Nanobody design against a bacterial DUF4406 domain-containing protein

The target is a bacterial DUF4406 domain-containing protein, with this sequence: MWIMISGPYTSGARSDADRQRNLDVMNEAAVEVFRRGHVPIIGVNMALPMIAVAGAQCFDELMMPVSLALTERCDAVLRVGGPSKGADDEVERFRARGALVLTRVEDVPDEAERRTAGEATGRKDEGPVAR

The starting nanobody, numbered sequentially along its chain: QVQLQESGGGLVQPGGSLRLSCAASGTIDDNSLVGWYRQAPGKERELVASIWKGDKKEYAESVEGRFTISRDNVKNTLYLQMNSLKPEDTAMYYCRDFFYNSWGQGTQVTVSS

Co-folded model of the target and the binder:
Amino acid sequence: MWIMISGPYTSGARSDADRQRNLDVMNEAAVEVFRRGHVPIIGVNMALPMIAVAGAQCFDELMMPVSLALTERCDAVLRVGGPSKGADDEVERFRARGALVLTRVEDVPDEAERRTAGEATGRKDEGPVAR
Amino acid sequence: QVQLQESGGGLVQPGGSLRLSCAASGTIDDNSLVGWYRQAPGKERELVASIWKGDKKEYAESVEGRFTISRDNVKNTLYLQMNSLKPEDTAMYYCRDFFYNSWGQGTQVTVSS
Repeated sequence: MWIMISGPYTSGARSDADRQRNLDVMNEAAVEVFRRGHVPIIGVNMALPMIAVAGAQCFDELMMPVSLALTERCDAVLRVGGPSKGADDEVERFRARGALVLTRVEDVPDEAERRTAGEATGRKDEGPVAR
Repeated sequence: QVQLQESGGGLVQPGGSLRLSCAASGTIDDNSLVGWYRQAPGKERELVASIWKGDKKEYAESVEGRFTISRDNVKNTLYLQMNSLKPEDTAMYYCRDFFYNSWGQGTQVTVSS
């Protein structure tokens, strides 16, 4: 699946270090989503480099609207971190179209584990017992 | 949340200079995206100058070469040096922190004979 990771960036942040910690939470979740066999998407990671090139006059055009457009293409959203209006607006876009909304990384389907489980051999500890 | 307070506005003659200040209650540093807007009577609010990523400065065409944006990371203060002022520069000037969508209350600049 293509899974949007949605969480606070500026909400609850008082400094650049706080904003970076918020990004780290989202990117840590994204790494686990990738390891489970999915494509993680973080809107802030896409918008900020675009704004850096295009300039501050493009901030309102890019910062939130890019993330909202991505909600229409991702299969699911994983909501992480604390309170955020921007993150909740993203999640609501998924709910409105009936898409999958996840709130815990542990609830993300593990495609690598399912593949491994599907390749399990008939071991001795399962004996002559049919499955 | 960041609170912003502008100062340094006033009445000035054409060709004169003013320096606006914007004091922040939070951090203004190299990774802050901050800027100055202005709104003249009957006009839309427009971005005048911005600074981000240390020293990446951008200006509206109408003020380029006359206005200089800068910041003091120790004082958490944003500045706008306005030189060669014209009557067209008459407006209410606002500072903004883009990431928090925080605005000051504004400071009036009036350029008249």

All structures and binding effects described here are computed predictions, and none has been measured.

Round 1 combines the binder swaps Asn31→His in CDR1 with Trp52→Ile and Lys56→Val in CDR2, and predicted affinity decreases sharply. In the starting design, Asn31 hydrogen-bonds to target Asp16, Trp52 covers target Leu48, Ile51 and Ala52, and Lys56 bonds to the backbone of that alanine. The variant cannot be placed reliably. Isoleucine probably covers less of the hydrophobic patch than tryptophan, though any of the swaps could be responsible.

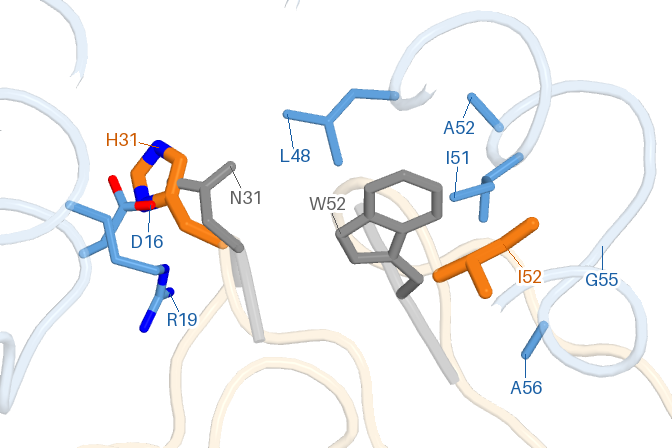
Trp52→Ile and Asn31→His near target Asp16, Leu48, Ile51 and Ala52, with old side chains gray, new ones orange and target residues blue. In every panel, a dashed line is a polar contact in that particular model; the discussion ignores those that don't recur across predictions.

Round 2 tries Leu33→Met in CDR1 and Glu58→Gln in CDR2. The modelled interaction gets much weaker. Leu33 normally rests against target Ala56 and Phe59, while Glu58 hydrogen-bonds to the backbone of the same alanine. These mild-looking swaps add flexibility and remove a charge, respectively, but without a dependable model their effects cannot be separated.

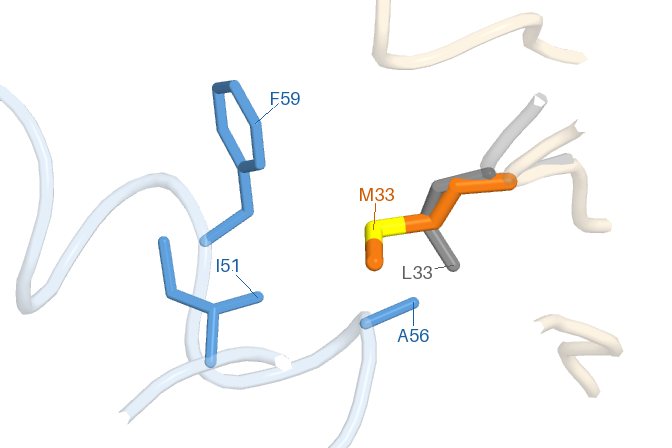
Leu33→Met beside target Ile51, Ala56 and Phe59.

In round 3, Phe99→Tyr in CDR3 reduces predicted binding. Phe99 lies among target Tyr9, Thr10, Arg19, Leu48 and Phe59, with its backbone bonded to Thr10. The added hydroxyl may be hard to accommodate in this design's arrangement, although the variant's placement is too uncertain to show why.

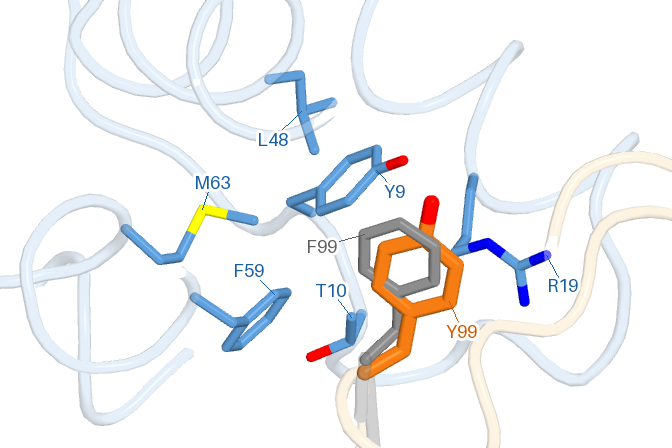
Phe99→Tyr among target Tyr9, Thr10, Arg19, Leu48 and Phe59.

Round 4 makes Asn31→Asp, Glu58→Asp and, in CDR3, Asn101→Asp, leaving predicted binding about unchanged. Asp31 gains a backbone hydrogen bond to target Arg19 but trades its bond to target Asp16 for a close approach of like charges, and binder Asp29 now nears Asp16 too. The shorter Asp58 loses the bond to target Ala56 and only grazes Gly55. Position 101 makes no lasting contact either way. Gains and losses may cancel, and the starting design remains the running best.

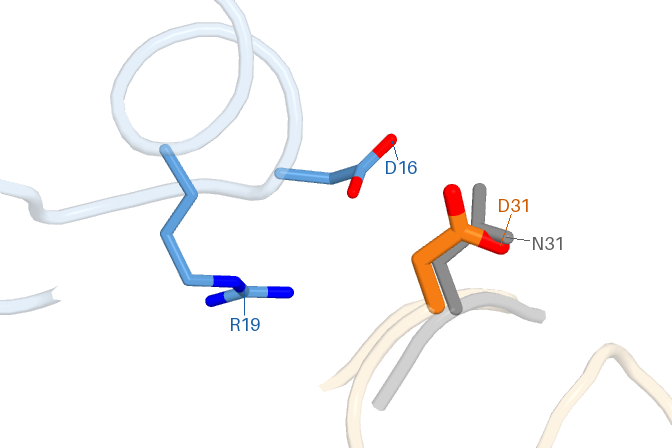
Asn31→Asp next to target Asp16 and Arg19.

Round 5 brings Ser32→Lys in CDR1 together with Phe98→Ile and Tyr100→Asp in CDR3, and the modelled interface deteriorates badly. Ser32 originally brushes target Arg19, so a lysine there could be repelled. The other swaps remove aromatic rings: Phe98 from target Ala56 and Phe59, and Tyr100 from target Thr10 and Ala13, along with the hydroxyl available for bonding near Arg19. No trustworthy complex emerges to apportion the loss.

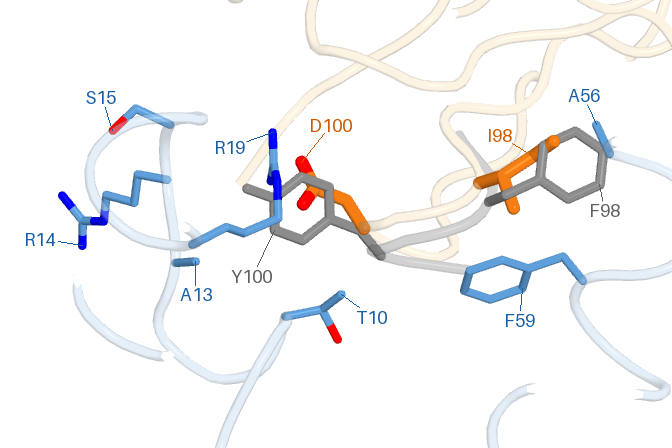
Tyr100→Asp and Phe98→Ile with target Thr10, Ala13, Arg19, Ala56 and Phe59.

Round 6, with Ser50→Arg and Glu58→Asp in CDR2 and Arg96→Lys in CDR3, is expected to reduce affinity greatly. Ser50 sits at the edge of target Ala56, where arginine may be too bulky. Arg96 forms a salt bridge with target Asp60, which lysine might not reach as well. The binding arrangement is unresolved, but Asp58 was tolerated in round 4, so the other swaps are likelier causes.

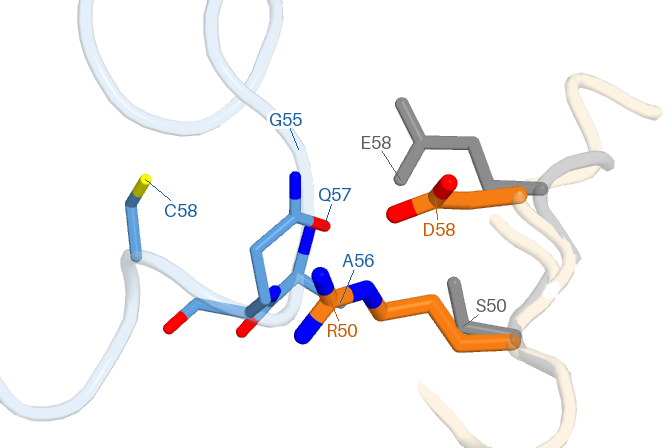
Glu58→Asp and Ser50→Arg near target Gly55, Ala56 and Gln57, with the variant overlaid on the earlier design's pose.

Round 7 makes only Phe98→Leu, and predicted affinity decreases steeply. The binder no longer settles convincingly on the target. Leucine is still hydrophobic, which suggests that contact with target Ala56 and Phe59 depends on the size and flat shape of the phenylalanine ring.

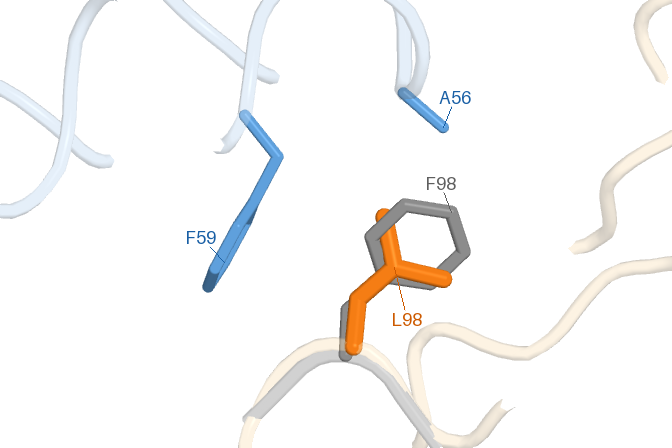
Phe98→Leu facing target Ala56 and Phe59.

With Glu58→Leu in round 8, the modelled interaction gets far weaker. Leucine cannot hydrogen-bond to the backbone of target Ala56, and no reliable complex is found. Since Asp58 also lost that bond without an overall penalty in round 4, the trouble may be a nonpolar group in a spot that suits an acidic one.

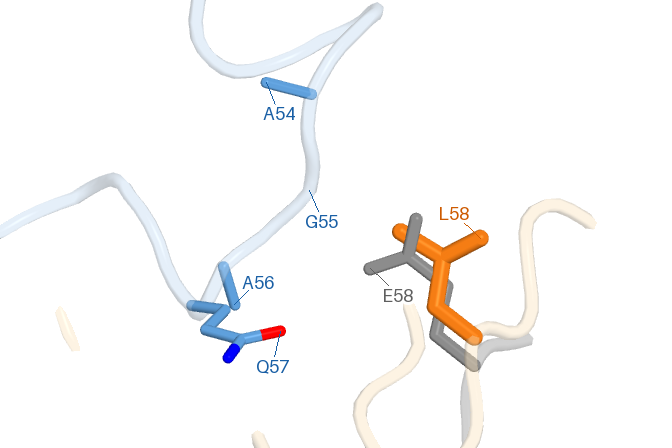
Glu58→Leu alongside target Gly55, Ala56 and Gln57.

Round 9 combines Ser32→Tyr, Ser50→Leu and Lys56→Val. Predicted binding is strongly reduced. Small serines bordering target Arg19 and Ala56 give way to much larger residues, and valine cannot make the lysine's bond to the backbone of target Ala52. Crowding is plausible, but the model is too uncertain to confirm it.

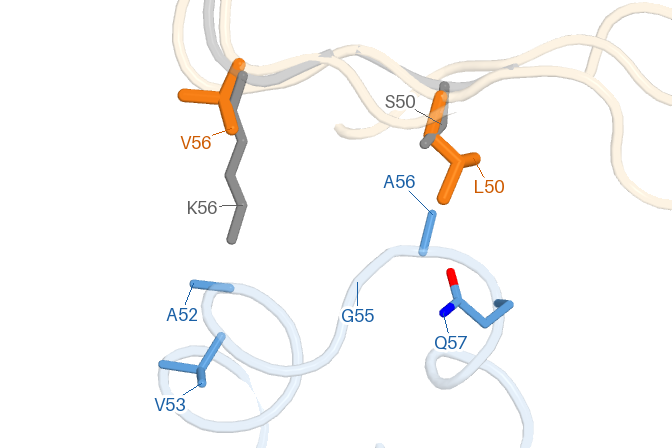
Lys56→Val and Ser50→Leu near target Ala52 and Ala56, with the variant superimposed on the earlier design's pose.

In round 10, Tyr100→Phe leaves predicted affinity essentially the same. The hydrogen bonds to target Arg19 and the Ala13 backbone disappear, and the ring shifts from target Thr10 and Ala13 to Ala13 and Arg14. The hydroxyl therefore seems dispensable while a ring still lies against this loop. The swap is not kept.

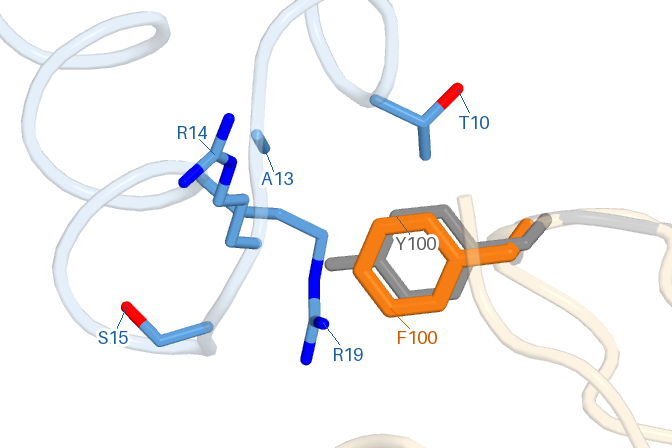
Tyr100→Phe with target Thr10, Ala13, Arg14 and Arg19.

Round 11 tries Ser32→Asp, and predicted binding is improved. Where serine made only glancing contact with target Arg19, aspartate forms a salt bridge. This apparently outweighs the packing lost between binder Phe99 and target Arg19, and between binder Tyr100 and target Ala13. A compact, negative side chain also fits the earlier results, where lysine and tyrosine here were part of poorly performing combinations. This design becomes the running best.

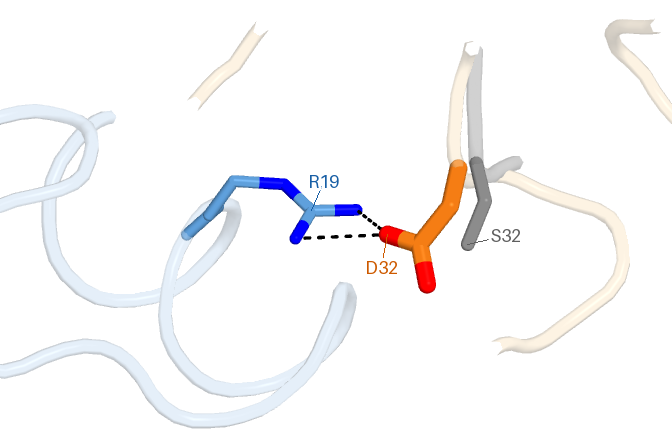
Ser32→Asp opposite target Arg19.

Round 12 adds Asp29→Gln in CDR1, Lys56→Gln and Phe99→Tyr, and the modelled interface improves. Asp29 hardly reached target Asp16, whereas neutral Gln29 lies against Ser15 and Asp16 and hydrogen-bonds to the latter's backbone. The backbones of binder Asp30 and Asn31 also bond to Asp16, though binder Asp32 now sits near its like charge. Gln56 gives up the bond to target Ala52. Tyr99 keeps target Tyr9 and Phe59, gains Thr10 and Arg19, and leaves Leu48.

Tyrosine alone was unfavorable in round 3, so either its new surroundings suit it better or the other swaps compensate. All three pass into the running best.

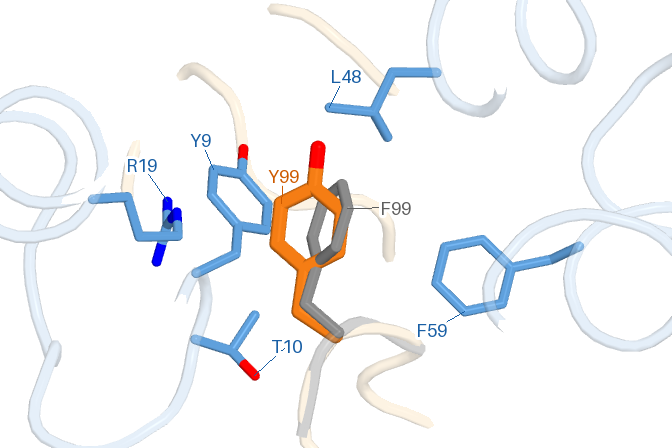
Phe99→Tyr surrounded by target Tyr9, Thr10, Arg19, Leu48 and Phe59.

Round 13 repeats Phe98→Leu on the new running best, and predicted affinity again decreases sharply. With the ring gone from target Ala56 and Phe59, the binder's position becomes uncertain. The added CDR1 contacts do not appear to make up for it.

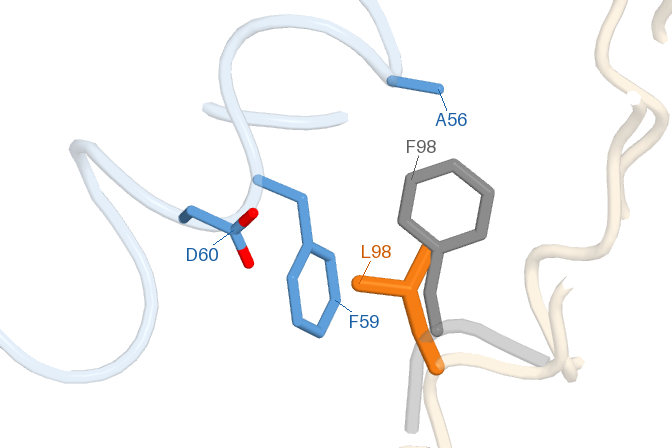
Phe98→Leu near target Ala56, Phe59 and Asp60, with the variant overlaid on the earlier design's pose.

Round 14 makes Leu33→Pro, Tyr99→Phe and Tyr100→Asn, which together are expected to reduce affinity severely. Proline could distort CDR1 where Leu33 meets target Ala56 and Phe59, and asparagine removes the ring lying on target Thr10. No dependable model shows which matters more. Phe99 served in earlier designs, making it the least likely cause.

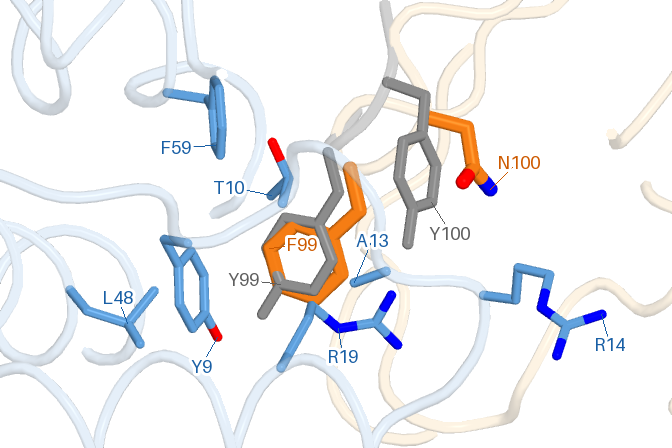
Tyr99→Phe and Tyr100→Asn with target Tyr9, Thr10, Ala13, Arg19 and Phe59.

In round 15, Val34→Leu in CDR1 and Lys53→Leu in CDR2 make the modelled interaction stronger. The contacts do not explain this: position 34 has no persistent target contact before or after, and position 53 only skims target Ala52 in both designs. An indirect effect on loop shape is possible. Both swaps join the running best.

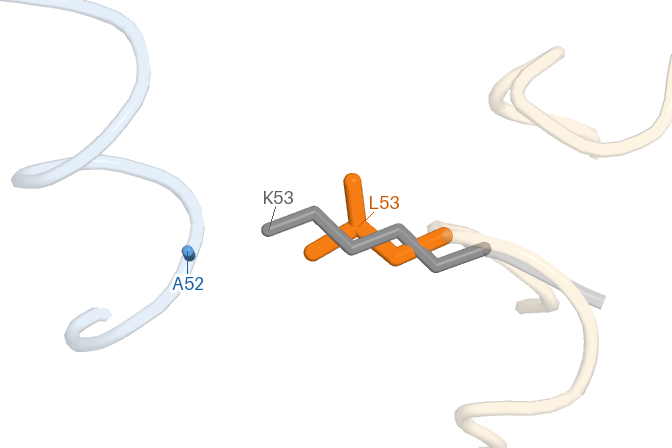
Lys53→Leu beside target Ala52.

Round 16 combines Thr27→Ala in CDR1 with Glu58→Asp and Phe98→Met, and the modelled interface deteriorates greatly. Thr27 was only marginally in contact with target Arg14, Glu58 bonded to the target Ala56 backbone, and Phe98 lay against target Ala56 and Phe59. The variant has no well-defined placement. Given rounds 7 and 13, losing the ring is the likeliest cause, though it is not isolated here.

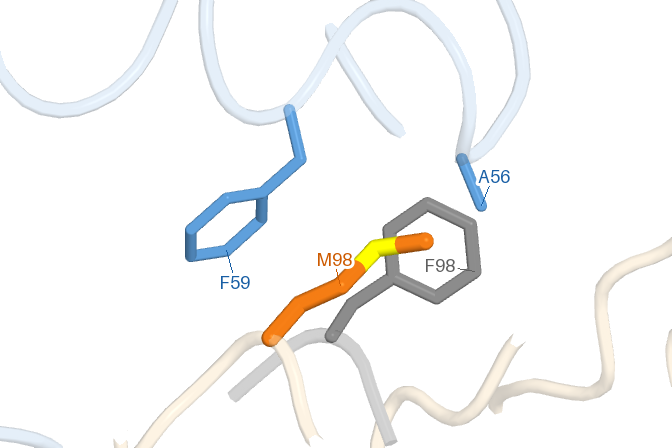
Phe98→Met facing target Ala56 and Phe59.

The best design overall comes from round 15 and carries Asp29→Gln, Ser32→Asp, Val34→Leu, Lys53→Leu, Lys56→Gln and Phe99→Tyr. Its predicted binding is much improved over the start, with moderate confidence in the interface. Its sequence is: QVQLQESGGGLVQPGGSLRLSCAASGTIQDNDLLGWYRQAPGKERELVASIWLGDQKEYAESVEGRFTISRDNVKNTLYLQMNSLKPEDTAMYYCRDFYYNSWGQGTQVTVSS

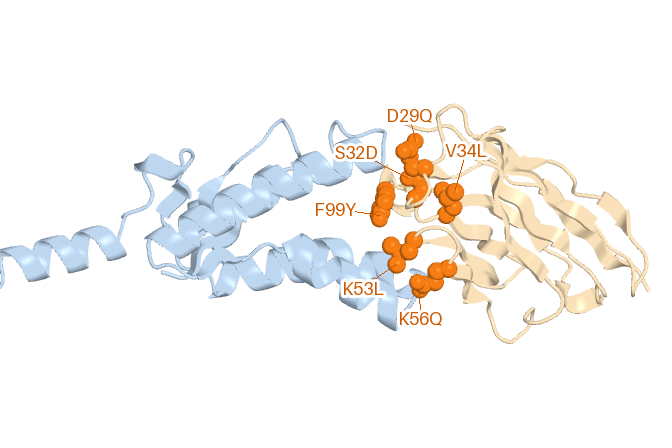
The whole final complex, with the target pale blue, the binder pale orange and side chains that differ from the start as orange spheres.

The predictions favor a binder that covers the target's helical surface with hydrophobic side chains. Phe98 against target Ala56 and Phe59 has the clearest support. Binder Leu33 shares that patch, framework Leu47 meets target Ala56 and Gln57, and Trp52 covers target Leu48, Ile51 and Ala52, though these were never changed alone. Aromatic rings at binder positions 99 and 100 suit the target loop from Tyr9 to Ala13, with the choice of tyrosine or phenylalanine at 99 apparently depending on context.

Around this core, the models favor Asp32 opposite target Arg19 and retain Arg96 opposite target Asp60. They also favor an acidic residue at binder position 58, and neutral polar groups such as Gln29 and the CDR1 backbone near target Asp16. The clearest swaps to avoid are an aliphatic residue at 98 and leucine at 58. On evidence from combined swaps only, bulky residues at 32 or 50 and loss of the ring at 52 or 100 also look unfavorable.